The target was a cyanovirin-N family protein from leotiomyceta.

Target sequence: MTFYHTAEDIHIDDGHVLKARLQKADGEWEDAEIDLNNHIGNDNGNFVWDGENFSESAEDIHFALEGDGDVPVLRATLMDVEGNGQARDLNLGERISNQDGSFCYGEHSHSGID

Starting binder sequence: RVYRIDLPKGLRLVFRVVLEENGLRLPFILVLPNGRILPVRIKSLEVRREGNTYRYLLPIRTKDEKYASIKNLEIEVKVEGDKVTASARVLN

Predicted structure:
């Protein structure tokens, strides 16, 4: 379940820390954070999950809600191996969820039936 | 401008110096001899300024055992008017 329905004030600090207020199962709200540098990397100018430290090679890092406000997107310009900037999007809802007021990182349990 | 600095063991440091209102930013990558990016983790970025010279200390951690001896990079940026020069070295 993506976190956007139960999150408020979603933003990125220092270019790599995702922060929000997340709603718990009991309806109360808590401050939560997750360091995206523990989970996202840069492969020749492309975002990769299960990577690390994407922000060190990135510019213009920001968060946006896309679609009808349903898609929590990380945007950045990632450096490729030639040193050129590549504008990229990553749907954070693919691996980040709200578990009772805390961010939880999880892998796809089944990558599109391969 | 893109700076490219050869490092030991065939690594190449590729970085940019980005001037912003709140300071300098140094987006960077380490490129392996096979052309792929070496994933690195930086615990914290330290900056020291002496006059027109900025020295960035990048404590690097990598899972690749071949490059474990490369623990710290220093990037030196000198800004003189509109002229920017940069260099880098490995510190142990």
């Amino acid at each position: 379940m993506t976190f956007y329905h139960t999150a408020e004030d979603i933003h990125i600090d220092d270019g790599h820390v995702l922060k929000a207020r997340l709603q718990k199962a009991d309806g109360e709200w808590e401050d939560a954070e997750i360091d995206l540098n523990n989970h996202i990397g840069n492969d020749n100018g492309n975002f990769v999950w299960d990577g690390e430290n994407f922000s060190e090679s990135a510019e213009d890092i920001h968060f946006a809600l896309e679609g009808d406000g349903d898609v929590p997107v990380l945007r950045a310009t990632l450096m490729d191996v030639e040193g050129n900037g590549q504008a990229r999007d990553l749907n954070l809802g693919e691996r980040i969820s709200n578990q009772d007021g805390s961010f939880c990182y999880g892998e796809h349990s089944h990558s599109g039936i391969d | 401008r893109v700076y490219r600095i050869d490092l030991p063991k065939g690594l190449r440091l590729v970085f940019r110096v980005v001037l912003e209102e709140n300071g300098l930013r140094l987006p960077f990558i380490l490129v392996l001899p096979n052309g792929r990016i070496l994933p690195v983790r930086i615990k914290s970025l330290e900056v020291r300024r002496e006059g027109n010279t900025y020295r960035y200390l990048l404590p690097i951690r990598t899972k690749d055992e071949k490059y474990a001896s490369i623990k710290n990079l220093e990037i030196e940026v000198k800004v003189e008017g509109d002229k920017v020069t940069a260099s880098a070295r490995v510190l142990n």

Every structure and every effect on binding described here came from computed models of the complex and their assessment, with nothing measured.

## Ser87 to Lys

Swapping the binder's Ser87 to Lys gave a mutant predicted to bind much like the starting design, which remained the parent. Position 87 lay on the eighth strand, where neither side chain kept up a contact with the target. The added positive charge apparently had no partner within reach.

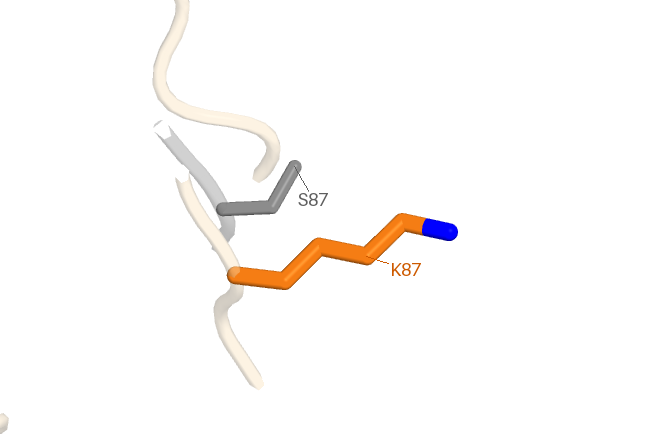
The binder's Ser87 to Lys swap, with no target residue near enough to draw, in the close-up colours of gray for the old side chain, orange for the new and blue for the target. Throughout, dashed lines are the polar contacts of just the one model drawn; the text counts only contacts that most of the models share.

## Ile37 to Pro

The Ile37 to Pro substitution enhanced predicted affinity, and this mutant became the parent. In a binder loop, isoleucine had rested against the target's Asn42 and Val81. Proline kept the Val81 contact but gave up Asn42, and the binder's Phe28 stopped packing against target Glu56. These losses did not explain the gain, although proline's ring restricts the backbone and may have steadied the loop.

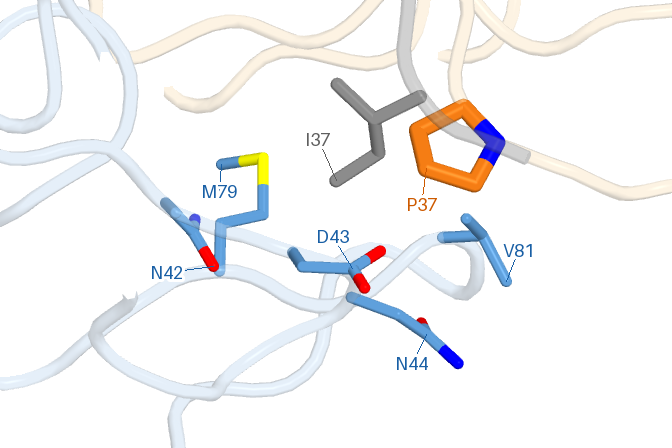
The binder's Ile37 to Pro swap beside target Asn42, Asp43, Asn44, Met79 and Val81.

## Pro37 to Gln and Ile42 to Asn

Within the binder, changing Pro37 to Gln and Ile42 to Asn barely altered computed affinity, so the parent was kept. Gln37 traded packing on target Val81 for hydrogen bonds to the backbone of target Asn42 and Asn44. At loop position 42, asparagine left target Glu56 and made a backbone hydrogen bond to target Asn53.

The binder's Phe28 regained its packing on Glu56, but its Pro27 lost touch with target Met79 and its Arg41 lost a hydrogen bond to target Asn38. Gains and losses may have roughly cancelled.

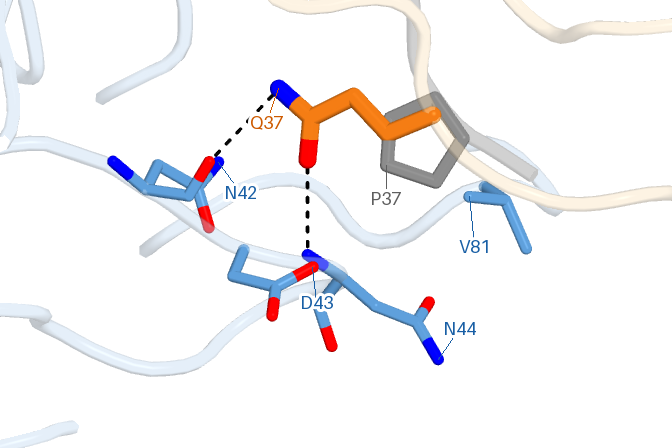
The binder's Pro37 to Gln swap beside target Asn42, Asp43, Asn44 and Val81.

## Phe15 to Leu and Ile42 to Lys

With Phe15 swapped to Leu and Ile42 to Lys, the modelled interaction was disfavoured, and the mutant was dropped. Position 15, on the second strand, only grazed target Met79 with either side chain. Lys42 kept the packing against target Glu56 and added a salt bridge to it, while the binder's Pro27 lost its contact with Met79. A new charge pair was thus no guarantee of improvement, though the cost could have come from either swap.

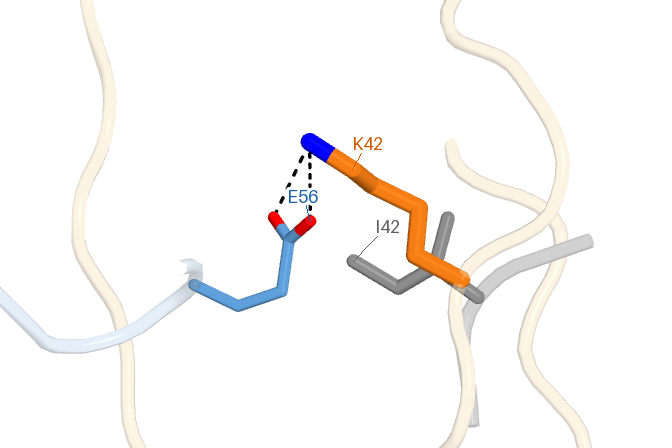
The binder's Ile42 to Lys swap beside target Glu56.

## Arg16 to Phe and Arg25 to Val

Swapping Arg16 to Phe and Arg25 to Val left a far weaker predicted binder, which was discarded. In the parent, Arg16 on the second strand formed a salt bridge with target Glu59 and lay against Met79. Arg25 on the third strand hydrogen-bonded to the backbone of target Ala58.

The mutant could not be placed reliably on the target. Neither hydrophobic replacement could donate a side-chain hydrogen bond or balance the charge of Glu59, a plausible cause, but their separate effects were unknown.

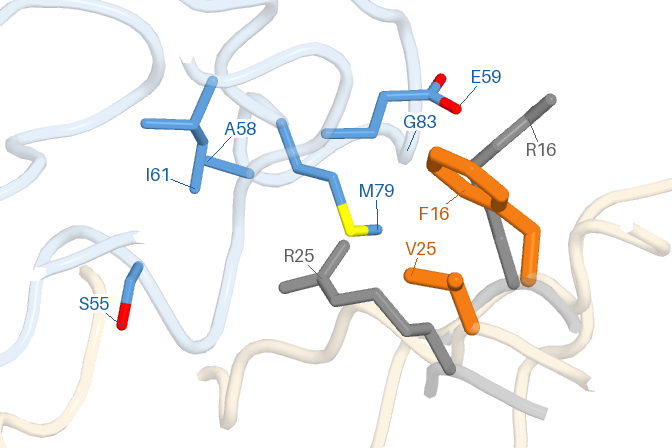
The binder's Arg16 to Phe and Arg25 to Val swaps near target Ser55, Ala58, Glu59 and Met79.

## Phe28 to Tyr and Pro37 to Tyr

The Phe28 to Tyr and Pro37 to Tyr substitutions sharply reduced predicted affinity and were not kept. Phe28, on the fourth strand, had joined target Glu56 through a hydrogen bond between their backbones, while Pro37 had rested on target Val81. The mutant yielded no dependable binding arrangement. A large aromatic ring in place of compact proline may have crowded the loop, but the added hydroxyl at position 28 could also have contributed.

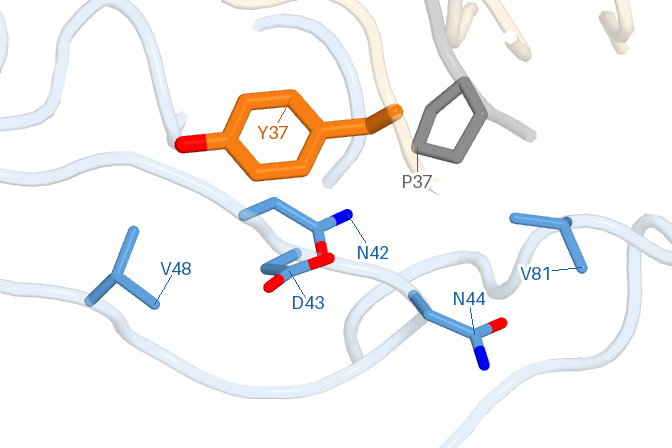
The binder's Pro37 to Tyr swap among target Asn42, Asp43, Asn44, Val48 and Val81.

## Pro37 to Leu

Changing the binder's Pro37 to Leu decreased its computed affinity, and the parent stood. Leucine might have seemed a natural partner for target Val81, yet the models no longer settled on a convincing complex. Since isoleucine had also fared worse than proline, extra hydrophobic bulk appeared to be of little use here, where Val81 sat beside a polar stretch of the target.

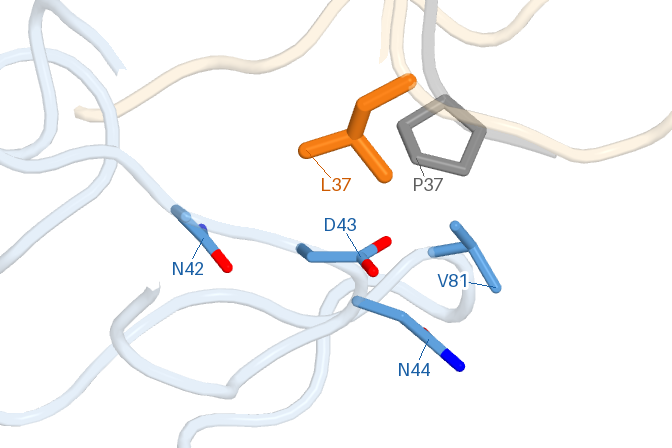
The binder's Pro37 to Leu swap beside target Asn42, Asp43, Asn44 and Val81.

## Leu45 to Lys

In the Leu45 to Lys mutant, the predicted interaction was essentially unaffected, so the parent stayed. This loop leucine had no lasting contact with the target, whereas lysine reached Glu56 and formed a salt bridge. Meanwhile, the binder's Arg16 and Ile29 both lost their packing on target Met79. Those losses may have offset the bridge, and exposed charge pairs often yield little because water competes for both partners.

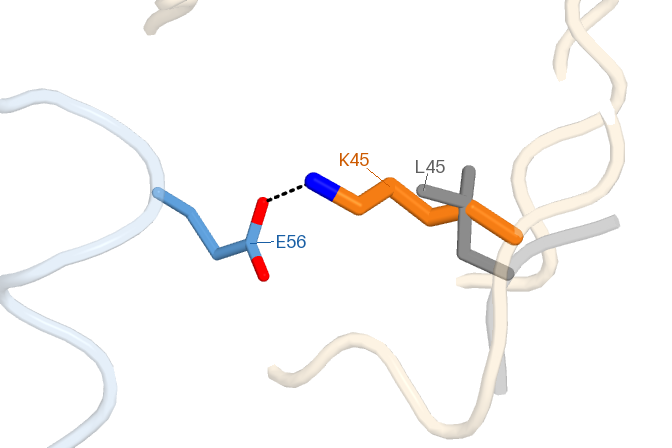
The binder's Leu45 to Lys swap beside target Glu56.

## Pro27 to Tyr

Swapping Pro27 to Tyr produced a weaker binder in the models, and it was set aside. The proline, in the loop just before the fourth strand, had nestled against target Ser57, Glu59 and Met79. Tyrosine kept Glu59 and reached Ala58, but lost Ser57 and Met79.

Further away, the binder's Arg41 lost a salt bridge with target Glu52, while its Lys63 gained one and its Pro39 packed against that glutamate. The larger ring seemed to fit poorly and to shift the interface.

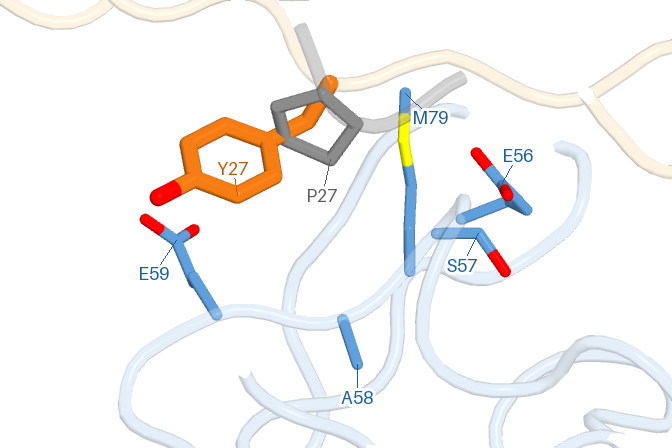
The binder's Pro27 to Tyr swap among target Glu56, Ser57, Ala58, Glu59 and Met79.

## Phe28 to Tyr and Ile60 to Val

The Phe28 to Tyr and Ile60 to Val substitutions lowered predicted affinity and were not carried forward. Tyr28 preserved the backbone hydrogen bond to target Glu56 and also packed against it. Position 60, on the sixth strand, stayed clear of the target, but the binder's Arg41 lost its hydrogen bond to target Asn38.

Neither swap could be blamed alone. Tyr28 did allow a defined complex here, which suggested that Tyr37 had contributed to the larger drop in the double tyrosine mutant.

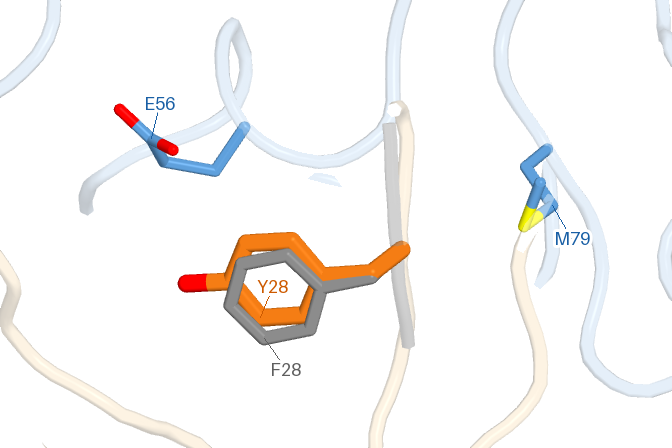
The binder's Phe28 to Tyr swap beside target Glu56 and Met79.

## Pro27 to Asp and Ile29 to Thr

Changing Pro27 to Asp and Ile29 to Thr greatly decreased the binder's computed affinity, and the parent was retained. Pro27 had touched target Ser57, Glu59 and Met79, and Ile29 on the fourth strand had covered Met79 and Val81. No trustworthy placement emerged for the mutant. Together the swaps made a nonpolar surface polar and put a negative charge near Glu59, so lost packing and repulsion were both plausible causes.

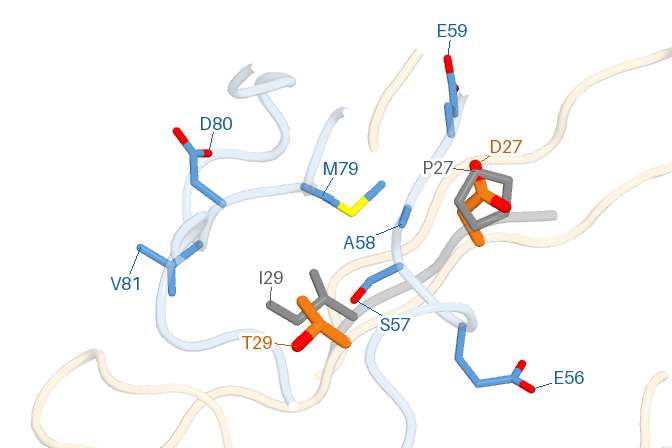
The binder's Pro27 to Asp and Ile29 to Thr swaps near target Ser57, Glu59, Met79 and Val81.

## Phe15 to Thr and Arg16 to His

With Phe15 swapped to Thr and Arg16 to His, the predicted interaction was disfavoured, and the mutant was dropped. Thr15, like phenylalanine, merely brushed target Met79. His16 packed against target Glu59 and Met79, but offered Glu59 a hydrogen bond in place of arginine's salt bridge. The binder's Arg41 also lost its hydrogen bond to target Asn38.

Histidine is shorter and mostly uncharged, so it may have been a poorer partner for glutamate. However, both mutants lacking Phe15 had declined, and that ring may have supported the binder's own fold.

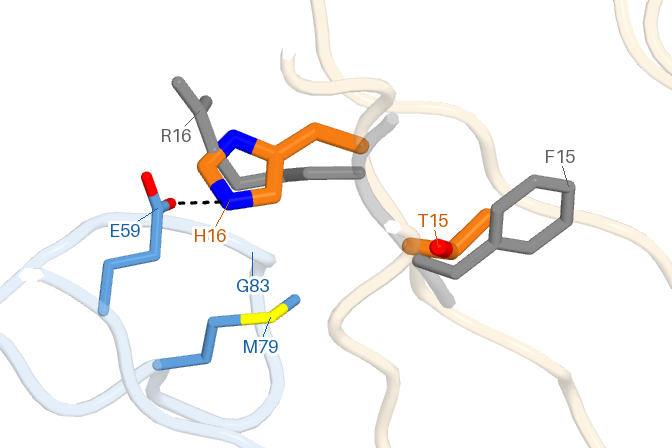
The binder's Arg16 to His and Phe15 to Thr swaps near target Glu59, Met79 and Gly83.

## Ile42 to Asn and Leu45 to Lys

Swapping Ile42 to Asn and Leu45 to Lys gave a stronger predicted binder, which became the parent. Isoleucine had only packed against target Glu56. The binder's Asn42 kept that contact, hydrogen-bonded to target Asn53 and Glu56, and added a backbone hydrogen bond to Asn53. Lys45 again formed a salt bridge with Glu56.

Lys45 alone had been neutral in the same parent, so the gain appeared to require the asparagine, whose small amide suited these polar neighbours. It may have needed the lysine too, since it had brought no net benefit alongside Gln37.

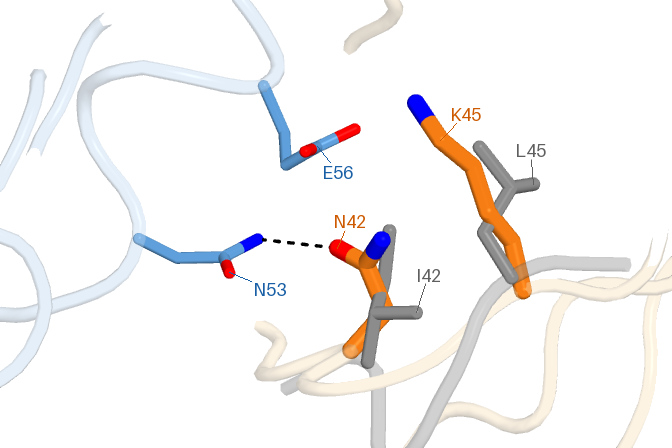
The binder's Ile42 to Asn and Leu45 to Lys swaps beside target Asn53 and Glu56.

## Arg25 to Lys and Pro37 to Thr

The Arg25 to Lys and Pro37 to Thr substitutions reduced modelled affinity and were not retained. Lysine preserved the charge at position 25 but lost the hydrogen bond to the backbone of target Ala58, and the binder's Val18 came away from target Glu59. Pro37, which in this parent touched target Asn44 and Val81, gave way to a threonine that hydrogen-bonded to the Asn44 backbone. Either swap could have been costly, but charge alone did not reproduce arginine's contact.

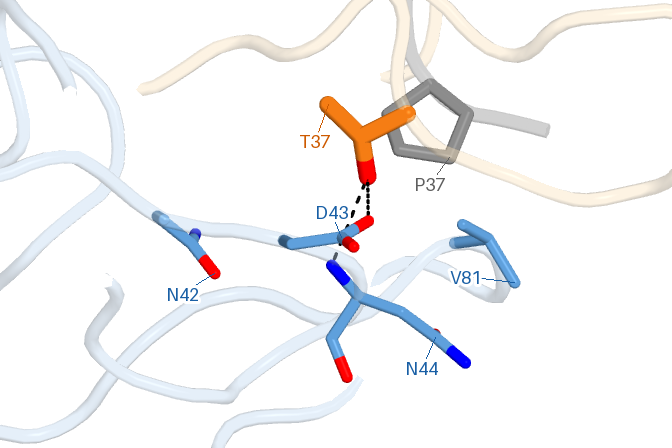
The binder's Pro37 to Thr swap beside target Asn42, Asp43, Asn44 and Val81.

## Arg41 to Ala and Asn42 to His

Within the binder, changing Arg41 to Ala and Asn42 to His caused a large fall in predicted affinity, so the parent stood. From its loop, Arg41 had formed a salt bridge with target Glu52, hydrogen-bonded to Asn38 and the Asn37 backbone, and packed against Asn37, Glu52 and Asn53. Alanine scarcely reached Glu52 and Asn53.

His42 still leaned on target Glu56 but made none of asparagine's hydrogen bonds, and the binder's Lys45 lost its salt bridge. Dismantling this polar network probably explained the fall, though each swap's share was unresolved.

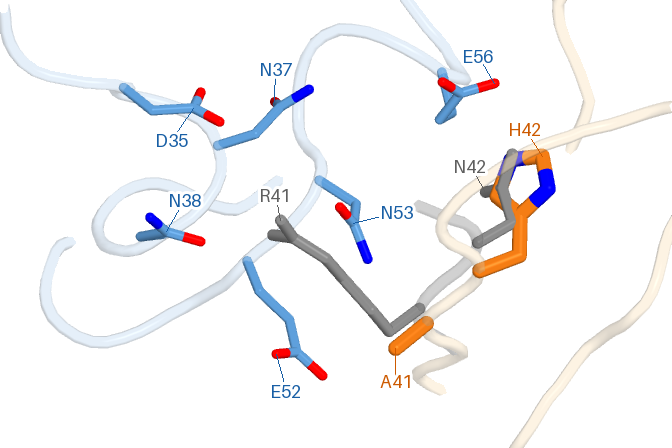
The binder's Arg41 to Ala and Asn42 to His swaps among target Asp35, Asn37, Asn38, Glu52, Asn53 and Glu56.

## Ile29 to Val and Pro37 to Gln

With Ile29 swapped to Val and Pro37 to Gln, the computed interaction was favoured, and the mutant became the parent. Ile29 had been touching target Val81, whereas the smaller, still nonpolar valine packed on Met79. Gln37 exchanged proline's packing on target Asn44 and Val81 for hydrogen bonds to the backbone of target Asn42 and Asn44.

Glutamine's flexible amide seemed well matched to that backbone. It had made the same bonds in an earlier, neutral mutant, however, so the gain could have depended on Val29 or on the other swaps now present.

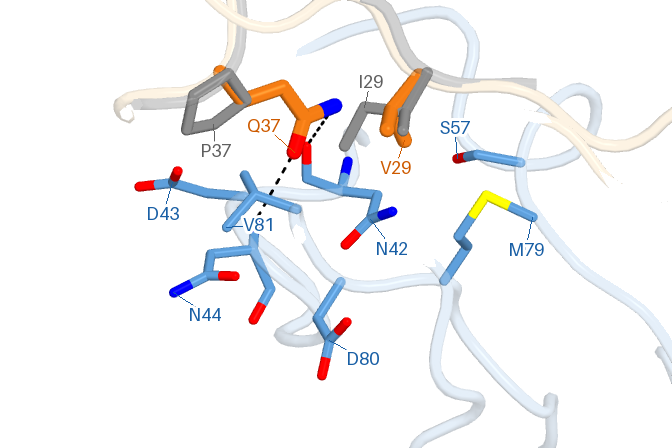
The binder's Ile29 to Val and Pro37 to Gln swaps near target Asn42, Asn44, Met79 and Val81.

## The final design

That last mutant was the best overall, with a confidently modelled interface and far better predicted binding than the start. It carried Ile29 to Val, Ile37 to Gln (by way of Pro), Ile42 to Asn and Leu45 to Lys.

Final binder sequence: RVYRIDLPKGLRLVFRVVLEENGLRLPFVLVLPNGRQLPVRNKSKEVRREGNTYRYLLPIRTKDEKYASIKNLEIEVKVEGDKVTASARVLN

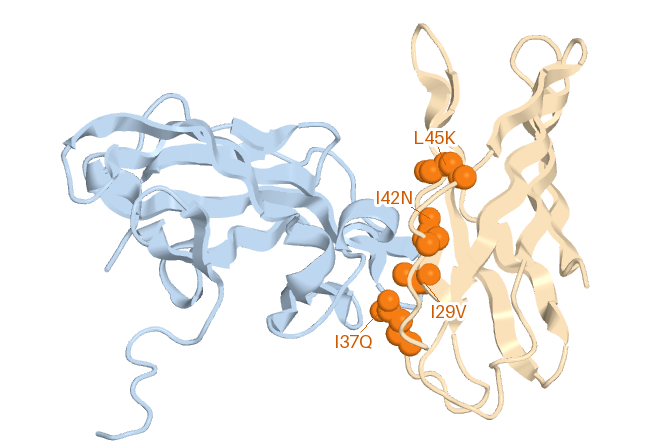
The whole final complex, with the target pale blue, the binder pale orange and the side chains that differ from the start as orange spheres.

The predictions favoured a binder that met this acidic target with well-placed positive charges and amides. Binder Arg41 reached target Asp35, Asn37, Asn38, Glu52 and Asn53, while binder Asn42 and Lys45 together served Asn53 and Glu56. Arginines at binder positions 16 and 25 held target Glu59 and the Ala58 backbone. Position 37 did best with compact proline or, in the final setting, a glutamine bonding to the backbone of target Asn42 and Asn44.

Around target Met79 and Val81, the models preferred modest nonpolar side chains, supplied by binder Pro27, Val29 and Val31. Backbone hydrogen bonds from binder Phe28 to target Glu56 and binder Val40 to target Asn53 also persisted, as did the contacts of binder Val2, Arg4 and Val18 with target Gly83, Glu82 and Glu59, respectively.

The predictions argued against tyrosine at binder position 27 and leucine at 37. Less certainly, because the swaps came in pairs, they discouraged tyrosine at 28 or 37, polar residues at 27 and 29, and replacing Phe15 or the arginines at 16, 25 and 41. An added salt bridge alone did not improve predicted binding, and appeared most useful with a hydrogen-bonding neighbour.